# Nanobody replacements against a putative snRNP Sm-like protein

The target is a putative snRNP Sm-like protein from Marine Group I.

Target sequence: MSDEITVELLKHINKSILVKLKNLKTINGILINFDPQMNLILDKVDDVTDKDKKIDLGKVVLRGDNILTVSLSSK

Starting nanobody binder, numbered sequentially along the chain: EVQLVESGGGLVQPGGSLTLSCAASGFTSSARVSAWYRQAPGKKRELVAYITTNGNAGYMKSVKGRFTISRDNAKNSVYLQMNSLRAEDTAVYYCAAVWDEDDEVYWGQGTLVTVSS

Modelled complex:
Amino acid sequence: MSDEITVELLKHINKSILVKLKNLKTINGILINFDPQMNLILDKVDDVTDKDKKIDLGKVVLRGDNILTVSLSSK
Amino acid sequence: EVQLVESGGGLVQPGGSLTLSCAASGFTSSARVSAWYRQAPGKKRELVAYITTNGNAGYMKSVKGRFTISRDNAKNSVYLQMNSLRAEDTAVYYCAAVWDEDDEVYWGQGTLVTVSS
């Protein structure tokens, strides 16, 4: 695994991130844990695909294979 | 300024143990996340383990169960206990850390671990 990717994830531990999945759903949650295969544990997760109907998913274990993009905040 | 200083590297036989230490200076607060990376000859640097202020830790698969990351906030220090060492663990090990004060990743100079008969 490229260290650039893990460095960016490391910088965002305990921060809110936005994840777009390959099934085109979008979720928002706090990054709790990750591994080099981009498997993530997120907490306080909302499905925000529909801005008018947020769905609280709580804690989510997300497989890296299902991730399309990860949006990371800066400063 | 911020400095990370690793120590504890050396030559060890397969099956042996070493403890790496990383002391931080420059910030008065504890790092939000601290990590160990390693770089073997001819390979990309890779994440080995990380630990958060809450004590949550993550490990690369090949070291899980053999390596333990820990922290001592009073000493602003992070440790990597390495047990059951294998030849493939031979690498320069780097300490990395991130503080809430900025989003920069700080790196130490590295400490060499050689696992050889």

All structures and effects described here are computational predictions, and none has been confirmed by experiment.

## Trial 1: Arg32Ile and Ser34Met

With the binder replacements Arg32Ile and Ser34Met, both in CDR1, predicted binding is far weaker. Arg32 originally hydrogen-bonds to the backbone of target Lys11 and Ile13 and rests against the like-charged Lys15, while binder Ser34 makes no consistent contact. The variant cannot be placed reliably on the target, and either replacement could be responsible. The starting design remains the baseline.

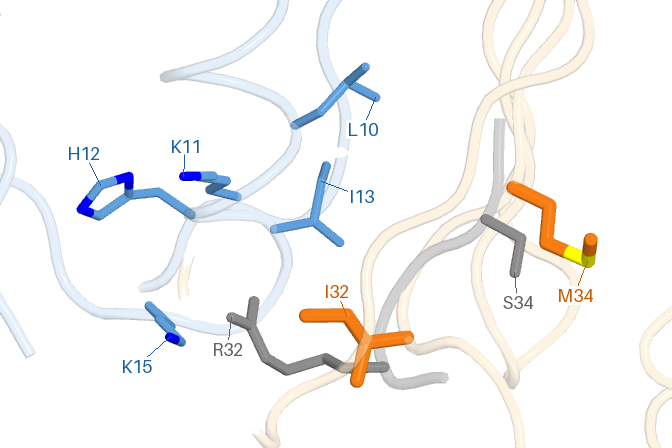
Arg32Ile and Ser34Met, with old side chains in gray, new ones in orange, and target residues including Lys11, Ile13 and Lys15 in blue. Each close-up shows one of several predicted models, with close polar atoms joined by dashes; only those that persist from model to model count as bonds in the text.

## Trial 2: Arg32Asn and Ala57Thr

Combining Arg32Asn in CDR1 with Ala57Thr in CDR2 leaves predicted binding about the same. Asn32 gives up the arginine's hydrogen bonds and only grazes target Ile13 and Asn14, while the backbone of binder Thr57 gains a hydrogen bond to target Asn33. Loss and gain may cancel, or both may be minor. Neither replacement is kept.

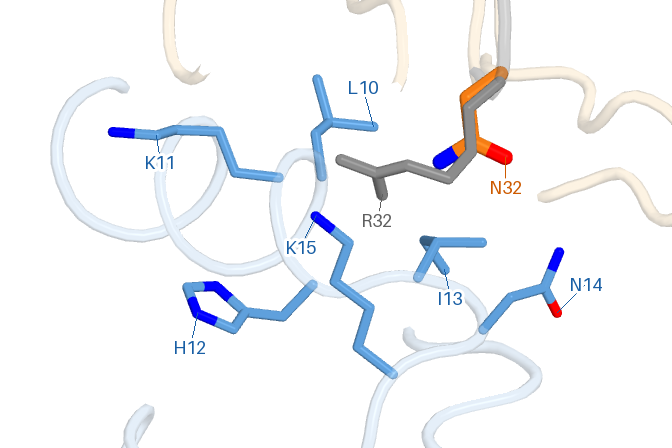
Arg32Asn beside target Lys11, Ile13, Asn14 and Lys15.

## Trial 3: Val33Asp and Tyr50Asp

Val33Asp in CDR1 and Tyr50Asp in CDR2 are together predicted to weaken binding greatly. Both original residues lie against target Leu10 and Ile13, and Tyr50 also contacts target Asn33 and Phe34, hydrogen-bonding to the former and to the backbone of the latter. No dependable arrangement emerges for the variant, plausibly because burying carboxylates against a hydrophobic surface is costly. The baseline stands.

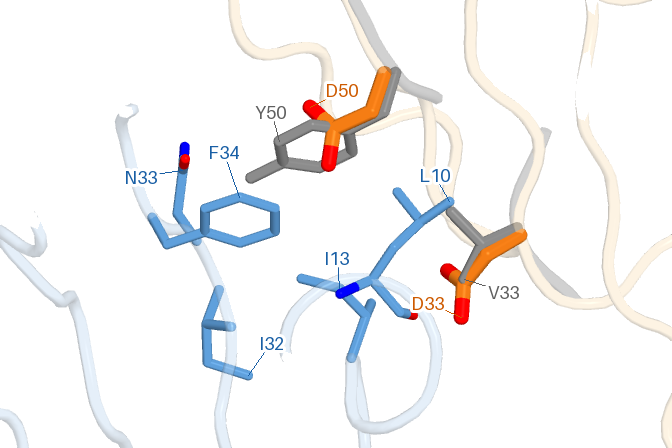
Val33Asp and Tyr50Asp overlaid on the baseline pose, with target Leu10, Ile13, Asn33 and Phe34.

## Trial 4: Asp103Glu

The CDR3 replacement Asp103Glu has little effect on predicted binding. The backbone hydrogen bond to target Lys11 persists, and the longer side chain reaches target Ser74, adding a hydrogen bond there. Ser74 lies near the chain's end, where flexibility may make a contact worth little. The baseline retains Asp103.

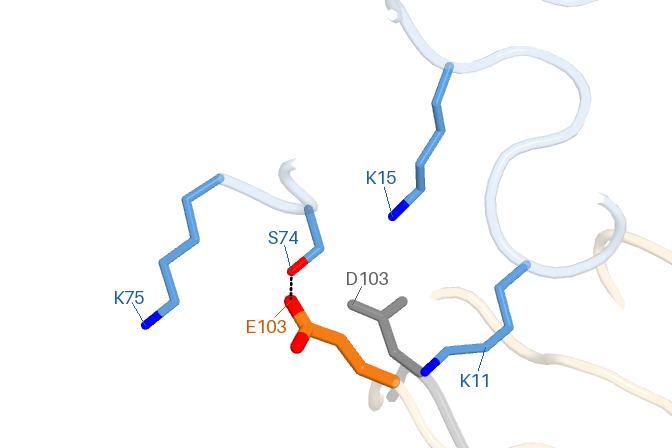
Asp103Glu with target Lys11, Lys15, Ser74 and Lys75.

## Trial 5: Val33Leu and Val105Trp

When Val33Leu in CDR1 accompanies Val105Trp in CDR3, predicted binding is weaker. Leu33 keeps contact with target Leu10 but loses Ile13. Trp105 retains target Val7 and Lys11, adds Leu10, and hydrogen-bonds to the Val7 backbone.

Elsewhere, binder Tyr37 loses its own bond to that backbone, binder Tyr50 no longer rests against target Phe34, and target Leu10 exchanges binder Ala35 for Tyr37 and Leu47. The added bulk may disturb the fit, though its cost cannot be assigned to either position. Both replacements are dropped.

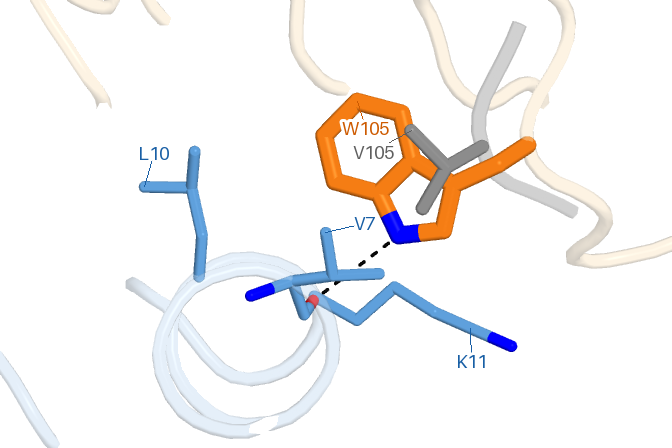
Val105Trp with target Val7, Leu10 and Lys11.

## Trial 6: Asn54Asp and Ala57Ile

Asn54Asp and Ala57Ile, both in CDR2, leave predicted binding essentially unchanged. Asp54 turns a faint contact with target Asn14 into a hydrogen bond, while Ile57, like the alanine, only brushes target Asn33. The new bond may gain little over bonding to water. The baseline stays as it is.

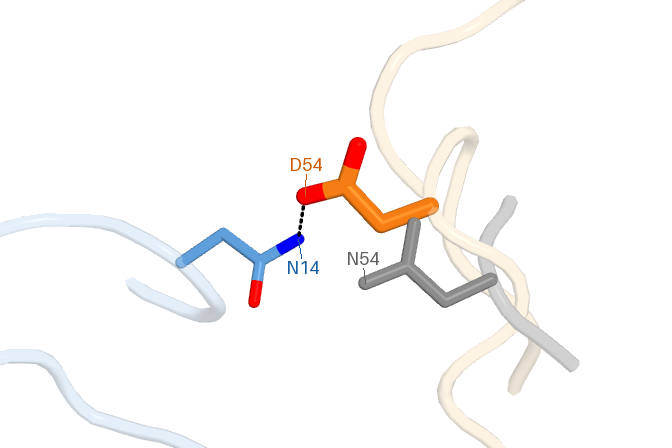
Asn54Asp next to target Asn14.

## Trial 7: Arg32Leu

Arg32Leu alone makes predicted binding far weaker. Leucine's side chain cannot reproduce the hydrogen bonds to the backbone of target Lys11 and Ile13, and the variant has no well-defined position on the target. Given the tolerated asparagine of trial 2 and the isoleucine variant of trial 1, this CDR1 site appears to prefer a polar side chain. Leu32 is not kept.

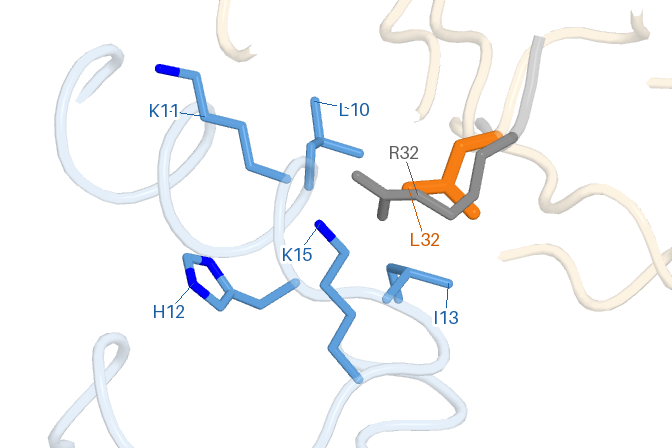
Arg32Leu with target Lys11, Ile13 and Lys15.

## Trial 8: Gly58Asn and Asp103Asn

Gly58Asn in CDR2 and Asp103Asn in CDR3 are jointly predicted to strengthen binding. Glycine hardly reaches target Asn33, whereas Asn58 lies along the target strand at Asn33 and Asp35 and hydrogen-bonds to Asn33 and the Phe34 backbone. Binder position 103 loses its backbone bond to target Lys11, leaving light contact with Lys11 and Lys15. The contacts suggest a gain at position 58, but the replacements are not tested separately. Both enter the baseline.

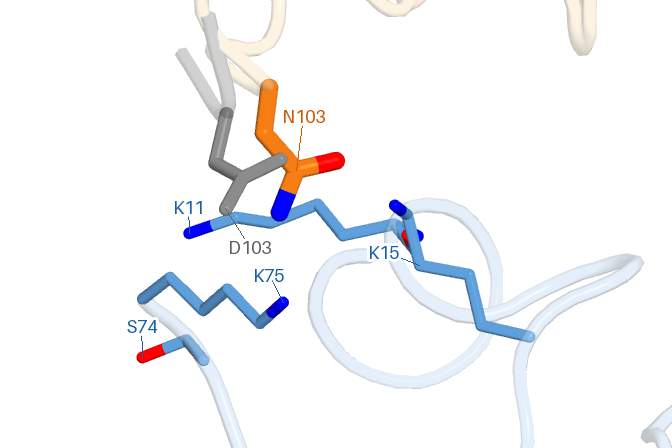
Asp103Asn with target Lys11, Lys15, Ser74 and Lys75.

## Trial 9: Asn54His and Asn58His

With Asn54His and Asn58His in CDR2, predicted binding stays about level. His54 remains at the margin of target Asn14. His58 keeps the contact and hydrogen bond with target Asn33 but loses Asp35 and the Phe34 backbone, and binder Thr52 loses its contact with target Ile13. These interactions seem dispensable here. Neither histidine is carried forward.

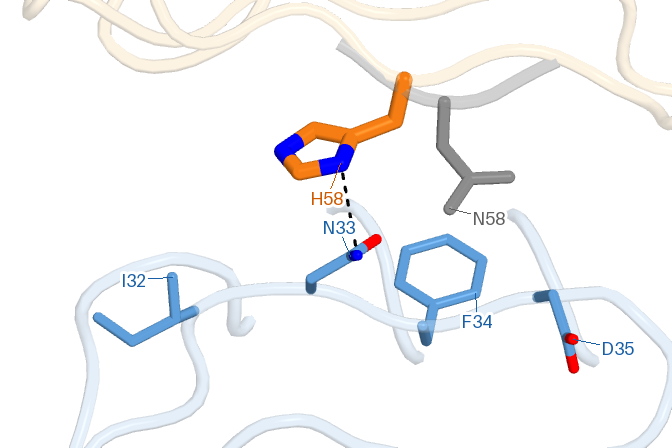
Asn58His beside target Ile32, Asn33, Phe34 and Asp35.

## Trial 10: Asn58Gln

Asn58Gln makes no clear difference to predicted binding. The longer amide still lies against target Asn33 but forms none of the asparagine's hydrogen bonds. Binder Arg32 and Thr52 also ease away from target Lys15 and Ile13, respectively. Asparagine, histidine and glutamine all cover target Asn33, which may matter more than any particular bond. The baseline keeps Asn58.

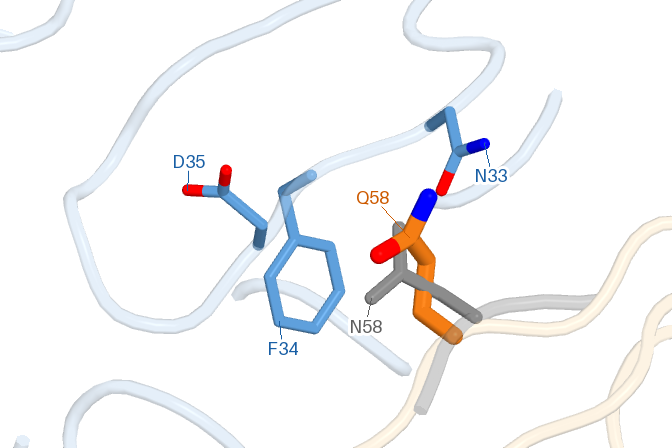
Asn58Gln with target Asn33, Phe34 and Asp35.

## Trial 11: Arg32Asn

Arg32Asn, now on its own, leaves predicted binding much as it was. Asn32 preserves the hydrogen bond to the backbone of target Ile13 and bonds to target Asn14 in place of Lys11. It also removes a positive charge near target Lys15, which may offset the lost contacts, including that of binder Ala35 with target Leu10. The baseline is unchanged.

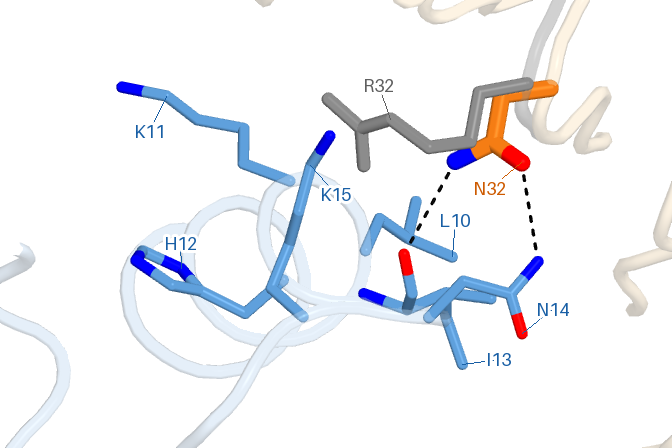
Arg32Asn with target Lys11, Ile13, Asn14 and Lys15.

## Trial 12: Arg32Asn and Val105Met

Pairing Arg32Asn with Val105Met in CDR3 gives stronger predicted binding. Asn32 bonds as in trial 11, while Met105 keeps target Val7 and trades Lys11 for Leu10 on the target helix. Binder Arg45 settles against target Asp3, although binder Ala35, Tyr37 and Tyr50 lose close packing with target Leu10, Val7 and Ile13, respectively.

Since Arg32Asn alone is neutral, the gain points to methionine, at least alongside Asn32. Its flexible, nonpolar chain probably adapts well to the hydrophobic helix face. Both replacements join the baseline.

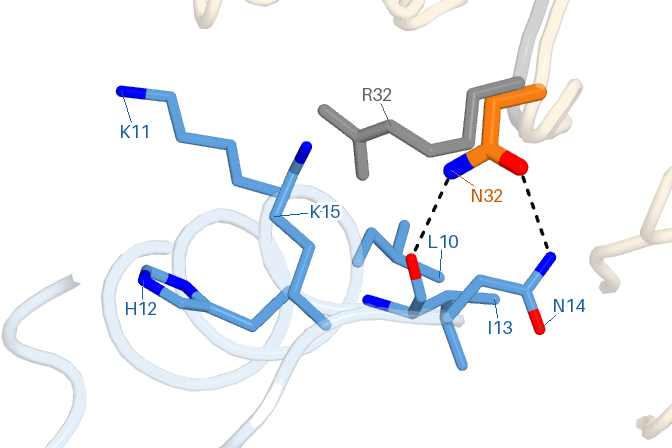
Arg32Asn beside the target segment from Leu10 to Lys15.

## Trial 13: Asn32Ser and Ala35Lys

The CDR1 replacements Asn32Ser and Ala35Lys are predicted to weaken binding sharply. In the baseline, Asn32 bonds to target Asn14 and the Ile13 backbone, and Ala35 just reaches target Leu10. The variant's placement is too uncertain to reveal new contacts. Serine may be too short for those bonds, or lysine may force bulk and charge into a tight hydrophobic space. Neither is retained.

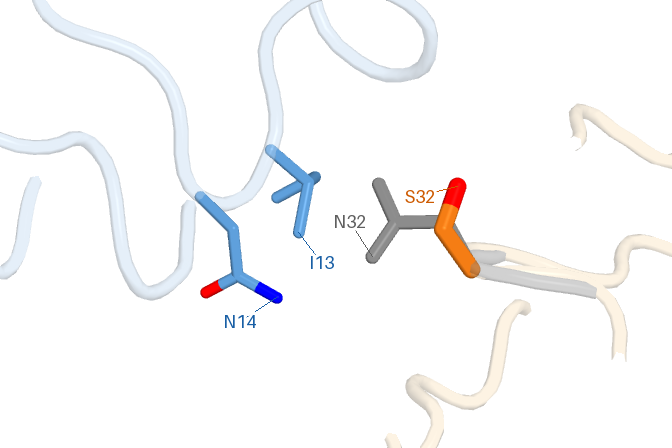
Asn32Ser overlaid on the baseline pose, with target Ile13 and Asn14.

## Trial 14: Val33Met and Ala35Leu

With Val33Met and Ala35Leu in CDR1, predicted binding is far weaker. Both original side chains face target Leu10, and Val33 also contacts target Ile13. The variant yields no reliable complex even though both positions stay hydrophobic, which suggests crowding at one or both. The baseline retains Val33 and Ala35.

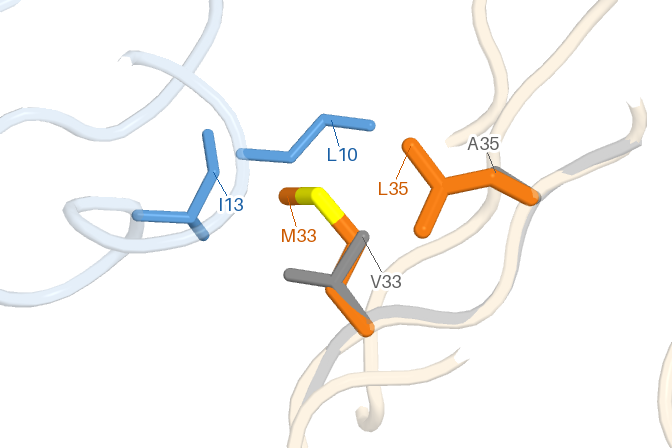
Val33Met and Ala35Leu overlaid on the baseline pose, with target Leu10 and Ile13.

## Trial 15: Tyr50Asn

Tyr50Asn in CDR2 is predicted to weaken binding. Asn50 still contacts target Leu10 and hydrogen-bonds to target Asn33, but it neither lies against target Phe34 nor bonds to its backbone. Binder Arg45 also sits less closely against target Asp3. The small amide apparently lacks the reach and surface of the tyrosine, which stays in the baseline.

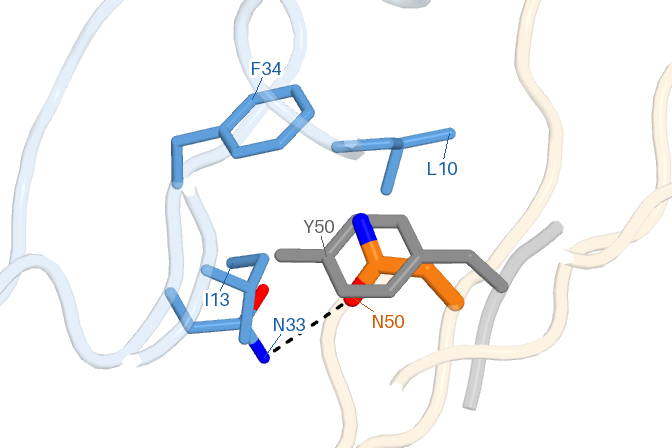
Tyr50Asn with target Leu10, Ile13, Asn33 and Phe34.

## Trial 16: Ala35Trp and Ala57Ser

Ala35Trp in CDR1 with Ala57Ser in CDR2 makes predicted binding far weaker. The alanines lightly touch target Leu10 and Asn33, respectively, and the variant cannot be positioned with confidence. Position 57 accepts larger residues in trials 2 and 6, whereas every variant enlarging position 35 fares badly, so a tryptophan clash is the likelier, though unisolated, cause. Both replacements are discarded.

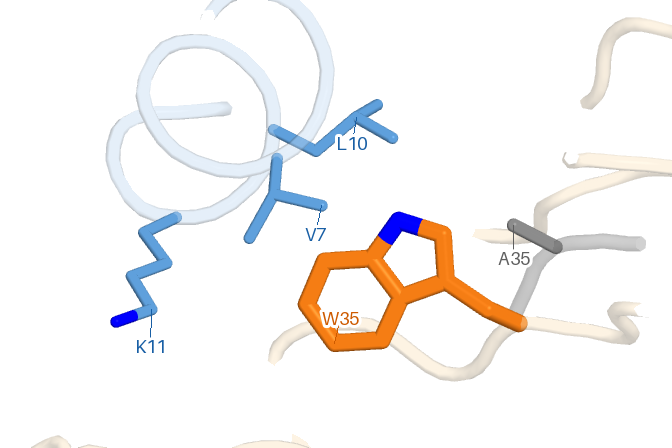
Ala35Trp with target Val7, Leu10 and Lys11.

## Trial 17: Ala57Thr

With Ala57Thr alone, predicted binding is stronger. Like alanine, Thr57 only skims target Asn33, so its own contacts do not explain the gain. Binder Leu47 now meets target Leu10, and binder Asn54 hydrogen-bonds to target Asn14, suggesting an indirect adjustment of the fit. The neutral outcome of trial 2 implies that the benefit depends on the surrounding sequence. Thr57 enters the baseline.

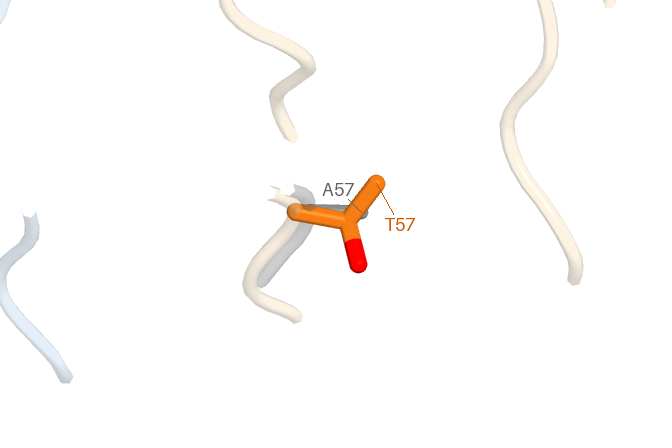
Ala57Thr, with no target residue near enough to be drawn.

## Trial 18: Thr52Ser and Thr53Ile

Thr52Ser and Thr53Ile, neighbors in CDR2, are together predicted to strengthen binding. Ser52 has less contact with target Ile13 than threonine does, and position 53 stays at the fringe of target Asn14. The new contacts arise elsewhere: binder Tyr50 regains target Ile13, the binder Thr57 backbone bonds to target Asn33, and binder Asn58 meets target Phe34, although binder Leu47 leaves target Leu10. One or both replacements may help the loop seat itself, and both are kept.

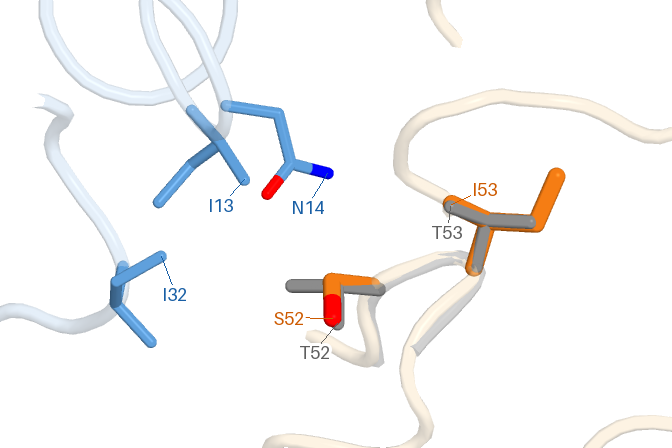
Thr52Ser and Thr53Ile with target Ile13, Asn14 and Ile32.

## Trial 19: Tyr50Ile and Met105Val

Tyr50Ile in CDR2 with Met105Val in CDR3 gives weaker predicted binding. Ile50 contacts only target Phe34, losing Leu10, Ile13 and the tyrosine's hydrogen bonds, while Val105 shifts from target Leu10 back to Lys11. Binder Asn58 also loses its bond to target Asn33. New contacts from binder Ala35, Tyr37 and Leu47 apparently do not compensate. Trials 12 and 15 suggest that both replacements could contribute, and neither is kept.

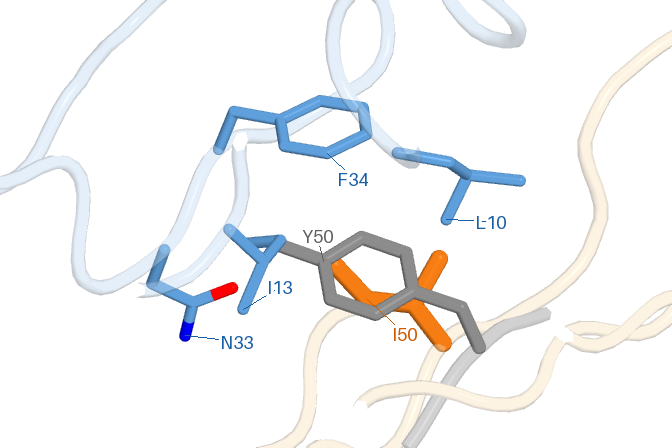
Tyr50Ile with target Leu10, Ile13, Asn33 and Phe34.

## The best design and what the predictions favor

The best design is the baseline from trial 18, with far stronger predicted binding than the start and a confidently modelled interface. It carries Arg32Asn, Thr52Ser, Thr53Ile, Ala57Thr, Gly58Asn, Asp103Asn and Val105Met.

Final sequence: EVQLVESGGGLVQPGGSLTLSCAASGFTSSANVSAWYRQAPGKKRELVAYISINGNTNYMKSVKGRFTISRDNAKNSVYLQMNSLRAEDTAVYYCAAVWDEDNEMYWGQGTLVTVSS

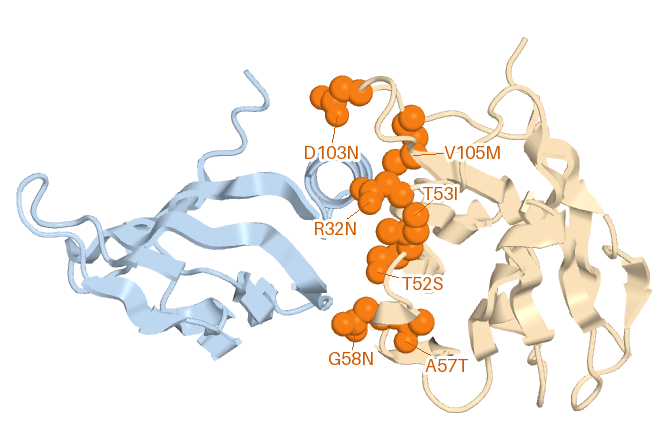
The whole final complex, with the target in pale blue, the binder in pale orange, and side chains that differ from the start as orange spheres.

The predictions favor closely fitted hydrophobic cover for target Val7, Leu10 and Ile13: a compact valine at binder position 33, a small alanine at 35 and a flexible methionine at 105. Tyrosine at binder position 50 links this patch to target Asn33 and Phe34 through both packing and hydrogen bonds. Binder Tyr37, Leu47, Val98 and Trp107 also line the helix, and binder Arg45 forms a salt bridge with target Asp3, though none of these is varied.

Around this core, the predictions favor polar side chains at binder position 32, facing target Asn14 and the Ile13 backbone, and probably at 58, covering target Asn33. Binder Thr57 and the Ser52 and Ile53 pair appear to help indirectly. The replacements to avoid, judged mostly from paired changes, are aliphatic residues at binder position 32, added bulk at 33 or 35, charges against the hydrophobic patch, and loss of the tyrosine at 50.